Student: The target is a MOSC domain-containing protein from the Terrabacteria group: MVRVSNVWVSPAKNSGRMDPRDRVQAIENHGLDGCAHARPGTKRQVLFASVEHLRAVGVEPGLTRENFTVEGADVEQWPVGQQVKVGEALFEITMVCDPCSRMDEIRPGLQEELMNRRGMLARVIETGEVAAGDEIQLL

The starting binder is a nanobody: DVQLQASGGGSVQAGGSLRLSCVASQNISSFLVMGWYRQVPGSQRERVALIYKDWATYAGSVEGRFTISRDNAKNSIYLQMNNLKPEDSAVYYCRAFQRGSYWGQGTQVTVSS

The predicted pose of the binder on its target:
Amino acid sequence: MVRVSNVWVSPAKNSGRMDPRDRVQAIENHGLDGCAHARPGTKRQVLFASVEHLRAVGVEPGLTRENFTVEGADVEQWPVGQQVKVGEALFEITMVCDPCSRMDEIRPGLQEELMNRRGMLARVIETGEVAAGDEIQLL
Amino acid sequence: DVQLQASGGGSVQAGGSLRLSCVASQNISSFLVMGWYRQVPGSQRERVALIYKDWATYAGSVEGRFTISRDNAKNSIYLQMNNLKPEDSAVYYCRAFQRGSYWGQGTQVTVSS
Repeated sequence: MVRVSNVWVSPAKNSGRMDPRDRVQAIENHGLDGCAHARPGTKRQVLFASVEHLRAVGVEPGLTRENFTVEGADVEQWPVGQQVKVGEALFEITMVCDPCSRMDEIRPGLQEELMNRRGMLARVIETGEVAAGDEIQLL
Repeated sequence: DVQLQASGGGSVQAGGSLRLSCVASQNISSFLVMGWYRQVPGSQRERVALIYKDWATYAGSVEGRFTISRDNAKNSIYLQMNNLKPEDSAVYYCRAFQRGSYWGQGTQVTVSS
């Protein structure tokens, strides 16, 4: 069973924290409502991260600034172009999210530990609601 | 029980303009995302435009010709359609997103050559 265990939005640009949400609207070619890091028109609208990878490096959900924390799947196995249905919304995986040097501000060495473990970026291809606990289906 | 009432459709010659209106039965500021969709017989409804706060997005086929806008004081969204083409002929529907989806009844737009 693959599901979104947590939903996160950034409250402001350059915020050092993510706010939990019970639900969000994923907006076609934009990102999530209420998220200051939404990047309309880009490949970098939403970030999926595997909770299992975060636990393996000792970080709590949301700390690495993902929008969706995923339980029950290794999101790094989702190929570019994979369509992913979450709740009422549809996403397309666009690229690997490489950890940046800001990860070391959280904990020295974390950038290297998160290589191939920070998750996958996606674009929203169909507007719809996503709630924490929603099942994820690969199409 | 949200009601959305779309109006403003009609017949127009190619190159002409129409303005569609959608009035909601309750305060539209409670809807995070609203938009316009259209459907020709035999096809699925397609997104024409969406509005979220001050941001809007358009189908590629209408970009530069259509403008979506929101007037919360009138509980309305609008679609200004300029330089209309025969391929814009369709039934146009407004839609609101809030815990699922609400649709208005359609308004017919017919563009003749």

Where do they meet?

Tutor: At target strand residues R23, Q25, I27, H30, G128 and E129, and loop residues E28, N29, D33, G34, P40 and T127. Numbering runs sequentially along each chain, with no antibody scheme. All structures and binding effects here are computed, not measured in a laboratory.

Student: Round one changes the binder's F97, in CDR3, which rests on the target's T127. Would F97V be a stronger or weaker candidate?

Tutor: Neither; it is predicted to be about equivalent, so the starting design remains the current lead. Valine only grazes the target's Q25 and T127, but small gains elsewhere, including a backbone hydrogen bond from binder R99 to Q25, may compensate.

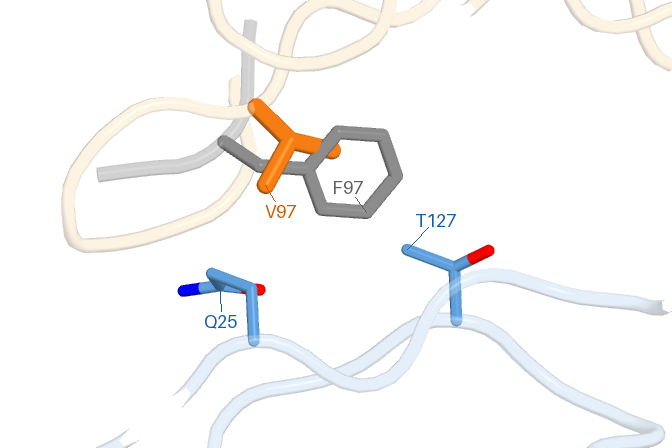
F97V near target Q25 and T127, with the old side chain gray, the new one orange and target residues blue. Here and below, any dashes link polar atoms that lie close in one sampled model; the description keeps to bonds found in a majority of the models.

Student: Y52 in CDR2 lies against the target's I27, H30 and D33. Would you call Y52E a stronger or weaker binder?

Tutor: Much weaker in the prediction, with no reliable pose. Glutamate probably sacrifices ring packing while bringing negative charge close to D33.

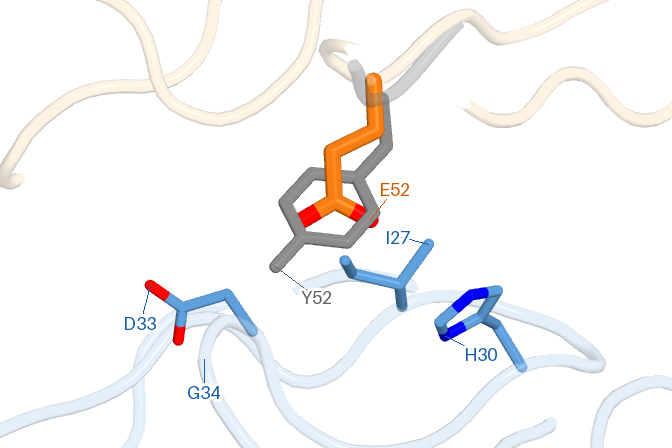
Y52E laid onto the earlier design's pose, with target I27, H30, D33 and G34.

Student: G100 in CDR3 just brushes the target's E88. How does G100T affect affinity?

Tutor: Predicted affinity increases, making this the current lead. Threonine has no lasting target contact, though binder L32 now reaches target I27, F97 reaches Q25, and T57 hydrogen-bonds to N29. Replacing flexible glycine may steady the loop.

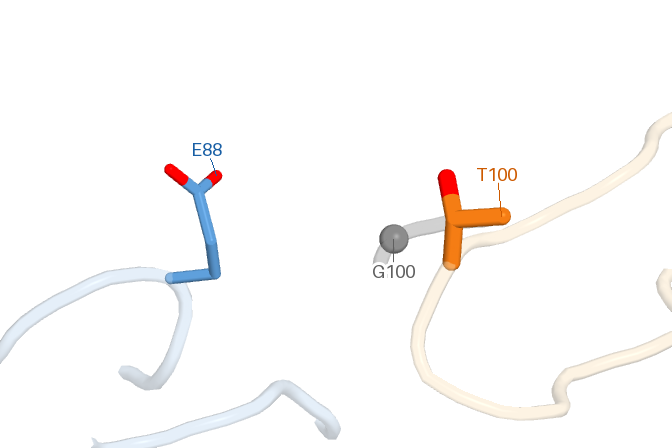
G100T with target E88.

Student: W55 in CDR2 covers the target's N29, H30 and P40. How would W55Y change engagement?

Tutor: It weakens modelled engagement, so W55 stays. Tyrosine keeps H30 and P40 but loses N29, as does binder T57. The smaller ring seems to span this patch less well.

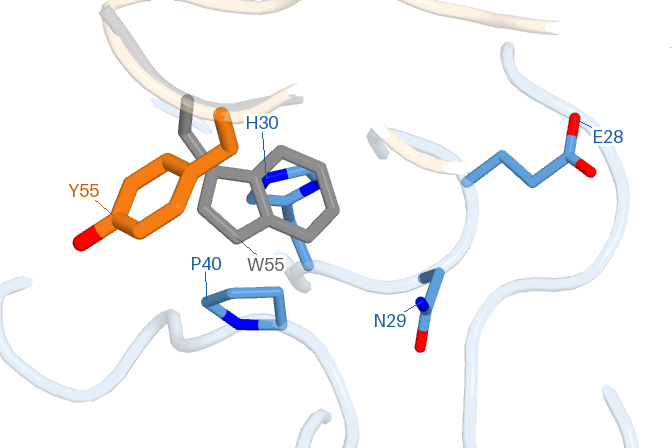
W55Y with target E28, N29, H30 and P40.

Student: In the current lead, Y52 also hydrogen-bonds to target D33, while F97 touches target Q25, T127 and G128. Is Y52F/F97W a stronger or weaker candidate?

Tutor: Far weaker, the prediction suggests, and no dependable pose emerges. The lost hydroxyl or the bulkier ring at 97 could be responsible; this pair cannot separate them.

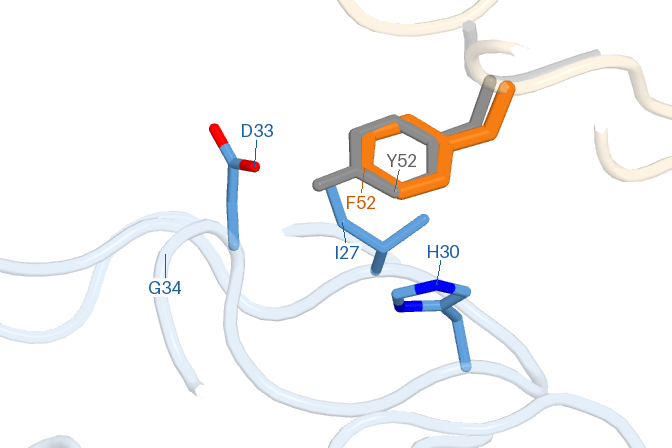
Y52F with target I27, H30, D33 and G34.

Student: Back to W55, over target N29, H30 and P40. Does W55R make a stronger or weaker binder?

Tutor: A much weaker one is predicted, without a trustworthy pose. Flexible, charged arginine is presumably a poor substitute for a broad ring against histidine and proline.

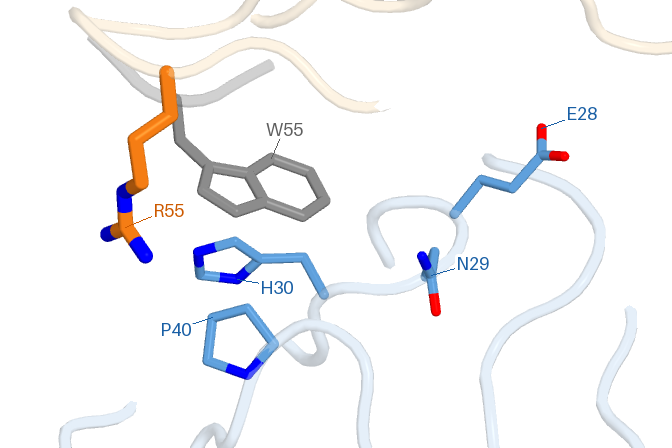
W55R laid onto the earlier design's pose, with target E28, N29, H30 and P40.

Student: Neither M34 in CDR1 nor A56 in CDR2 touches the target consistently. What does M34L/A56I do to affinity?

Tutor: Computed affinity rises, and both changes join the current lead. Neither new residue makes steady contact. Binder W55 and T57 trade target N29 for R39 and P40, respectively. The loops may sit differently, but neither change can be credited alone.

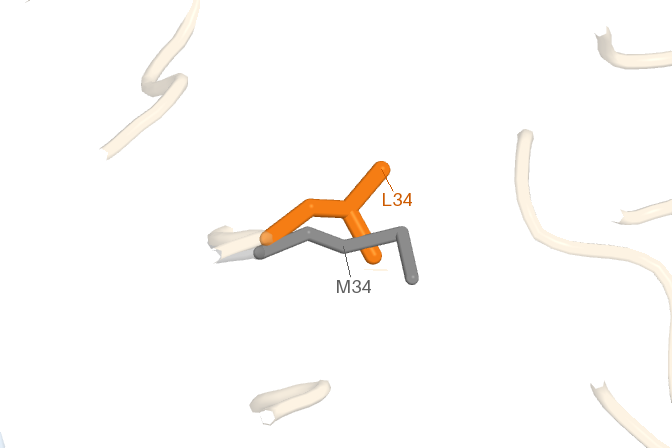
M34L, with no target residue close enough to draw.

Student: Y52 still packs against target I27, H30 and D33, hydrogen-bonding to the last. How would Y52W alter engagement?

Tutor: Predicted engagement falls sharply, leaving no convincing pose. Tryptophan lacks the hydroxyl and may be too wide here.

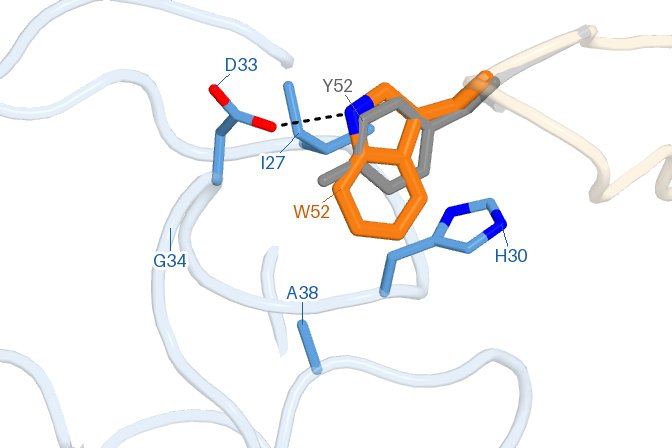
Y52W with target I27, H30, D33, G34 and A38.

Student: L32 in CDR1 meets target Q25, I27 and D33, and W55 now meets target H30, A38, R39 and P40. Would L32N/W55Q be a stronger or weaker candidate?

Tutor: Far weaker, by prediction, with the pose unresolved. Both changes replace hydrophobic surface with polar amides, which plausibly costs packing, though their shares are unknown.

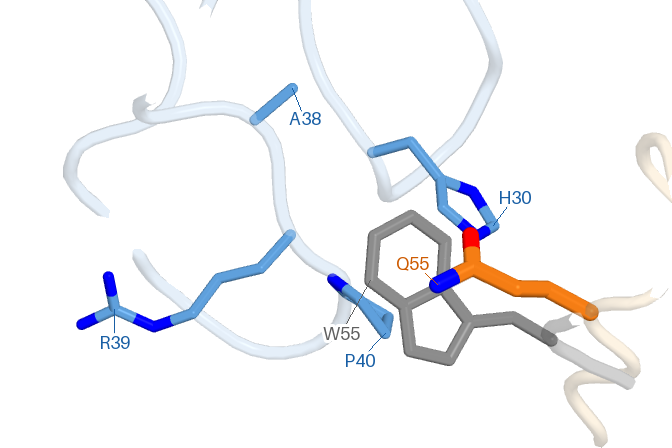
W55Q with target H30, A38, R39 and P40.

Student: F97 sits on target Q25, T127 and G128. Would you call F97N stronger or weaker?

Tutor: Much weaker, as modelled. Asparagine only skims Q25 and T127, and binder T57 loses target P40, although binder R99 gains a backbone hydrogen bond to Q25. Since similarly small valine was tolerated in the starting design, polarity may matter more than size.

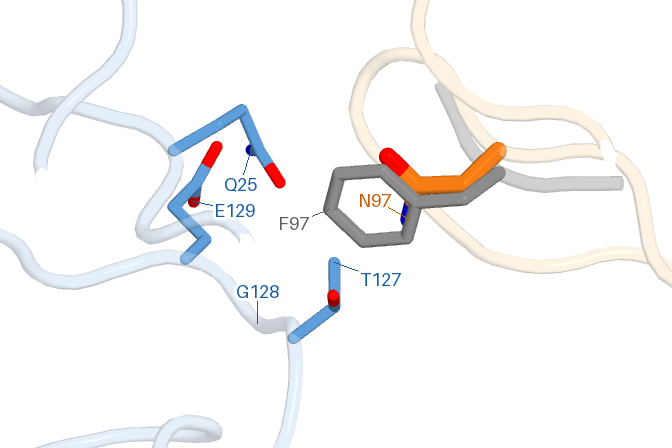
F97N with target Q25, T127, G128 and E129.

Student: V33 in CDR1 touches target I27, and F97 keeps those same partners. How does V33Y/F97L affect affinity?

Tutor: Expected affinity drops steeply, and no pose is credible. Tyrosine might crowd I27, but the leucine could also contribute.

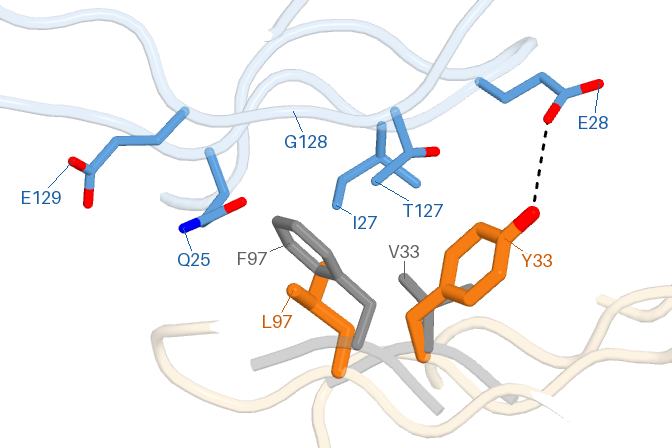
V33Y/F97L with target Q25, I27, E28, T127, G128 and E129.

Student: How would Y52F alone change engagement, given tyrosine's packing and its hydrogen bond to target D33?

Tutor: It weakens predicted engagement. Phenylalanine still lies against target I27, H30 and D33 but cannot form that bond, which suggests the hydroxyl itself is useful.

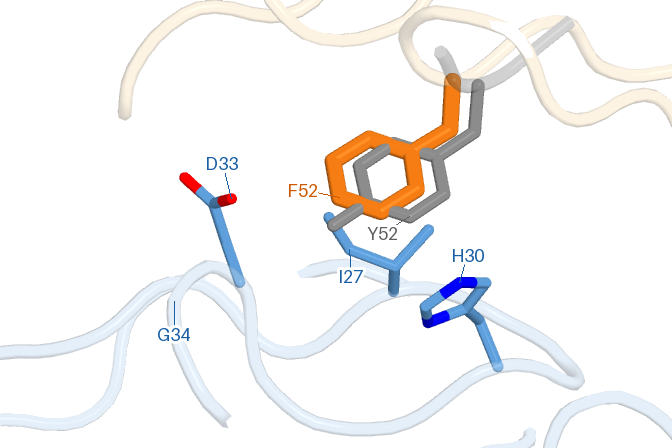
Y52F with target I27, H30, D33 and G34.

Student: T57 in CDR2 rests against target P40. Would T57L be a stronger or weaker candidate?

Tutor: Stronger, the model suggests, and it becomes the current lead. Leucine packs against target E28 instead, perhaps along the nonpolar stem of that side chain. Binder W55 swaps target R39 for N29, and R99 reaches E129, while binder Y37 loses a hydrogen bond to E28.

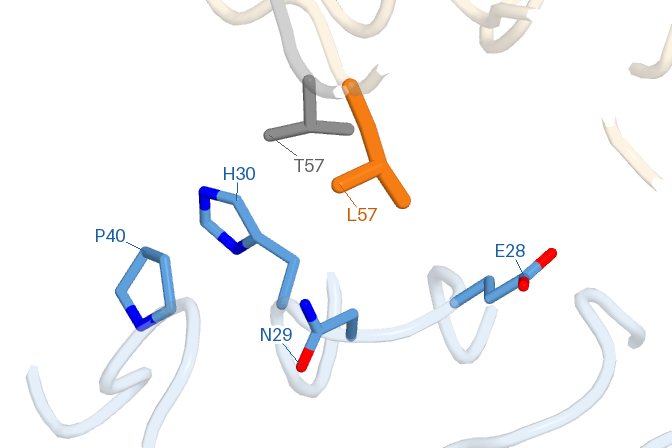
T57L with target E28, N29, H30 and P40.

Student: Y52 keeps its hold on target I27, H30 and D33. Is Y52R a stronger or weaker binder?

Tutor: It is predicted to be far weaker. Arginine hydrogen-bonds to H30 and forms a salt bridge with D33, but gives up I27, and binder K53 loses its own bridge to D33. The new pairing apparently displaces an existing one without replacing the ring.

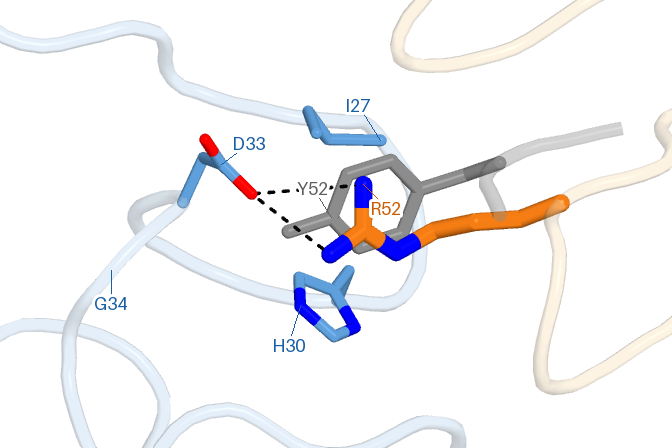
Y52R with target I27, H30, D33 and G34.

Student: With L57 in place, F97 still touches target Q25, T127 and G128. What does F97N do to affinity now?

Tutor: Modelled affinity decreases. Asparagine scarcely reaches Q25, binder L32 and V33 lose target I27, and R99 loses E129. The small polar side chain seems to loosen neighbouring contacts too.

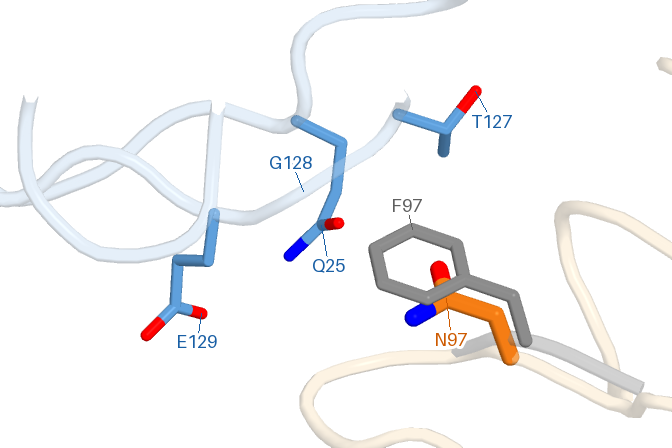
F97N with target Q25, T127, G128 and E129.

Student: And how would Y52E change engagement in this lead, where tyrosine hydrogen-bonds to target D33?

Tutor: Computed engagement weakens greatly, again without a reliable pose. Lost packing and repulsion from D33 remain the likely causes.

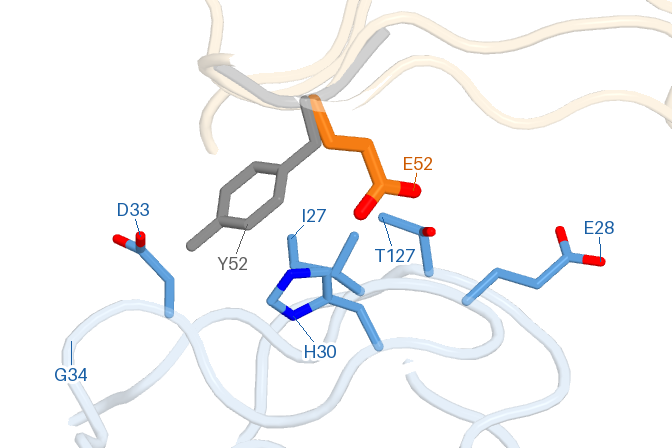
Y52E laid onto the earlier design's pose, with target I27, E28, H30, D33, G34 and T127.

Student: W55 once more covers target N29, H30 and P40. Would W55R be a stronger or weaker candidate here?

Tutor: Far weaker in the prediction, with no settled pose. The patch still appears to need the broad ring.

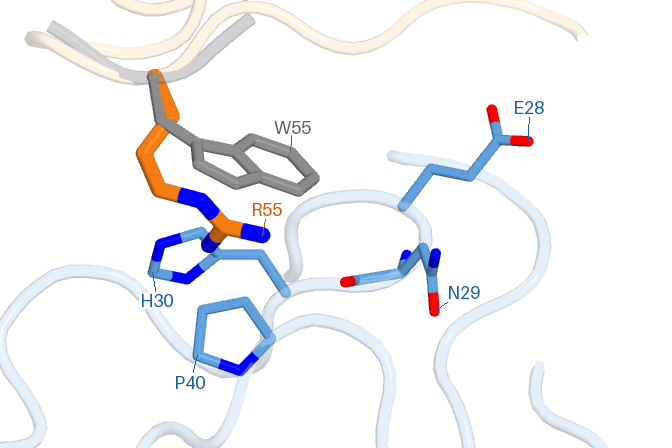
W55R laid onto the earlier design's pose, with target E28, N29, H30 and P40.

Student: Which design comes out best overall?

Tutor: The one carrying M34L/A56I/T57L/G100T, predicted to bind far better than the start, with a confidently modelled interface: DVQLQASGGGSVQAGGSLRLSCVASQNISSFLVLGWYRQVPGSQRERVALIYKDWILYAGSVEGRFTISRDNAKNSIYLQMNNLKPEDSAVYYCRAFQRTSYWGQGTQVTVSS

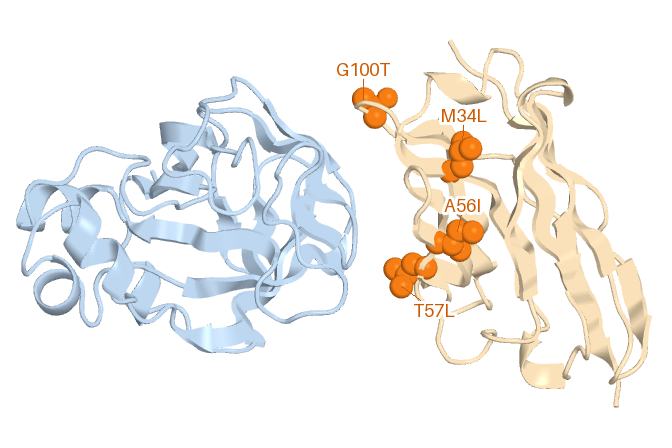
The final complex, with the target pale blue, the binder pale orange and side chains that differ from the start as orange spheres.

Student: So what does this target want from a binder?

Tutor: The predictions favor tyrosine at binder position 52, its ring on target I27 and H30 and its hydroxyl on D33, and tryptophan at 55, across N29, H30 and P40. They favor a hydrophobic residue at 97, with phenylalanine covering Q25, T127 and G128, and leucine at 57 against E28. Binder L32 and V33 cover target I27, though neither is changed alone.

Around this core, binder R47, K53 and R99 form salt bridges with target E28, D33 and E129, respectively, although R99 also sits near the like-charged R23. Binder R95 hydrogen-bonds to the backbone of target T127. Away from direct contact, the predictions favor T100 and the L34/I56 pair, possibly for shaping the loops. They argue against charge at 52 or 55, a different aromatic ring at either, and a small polar residue at 97.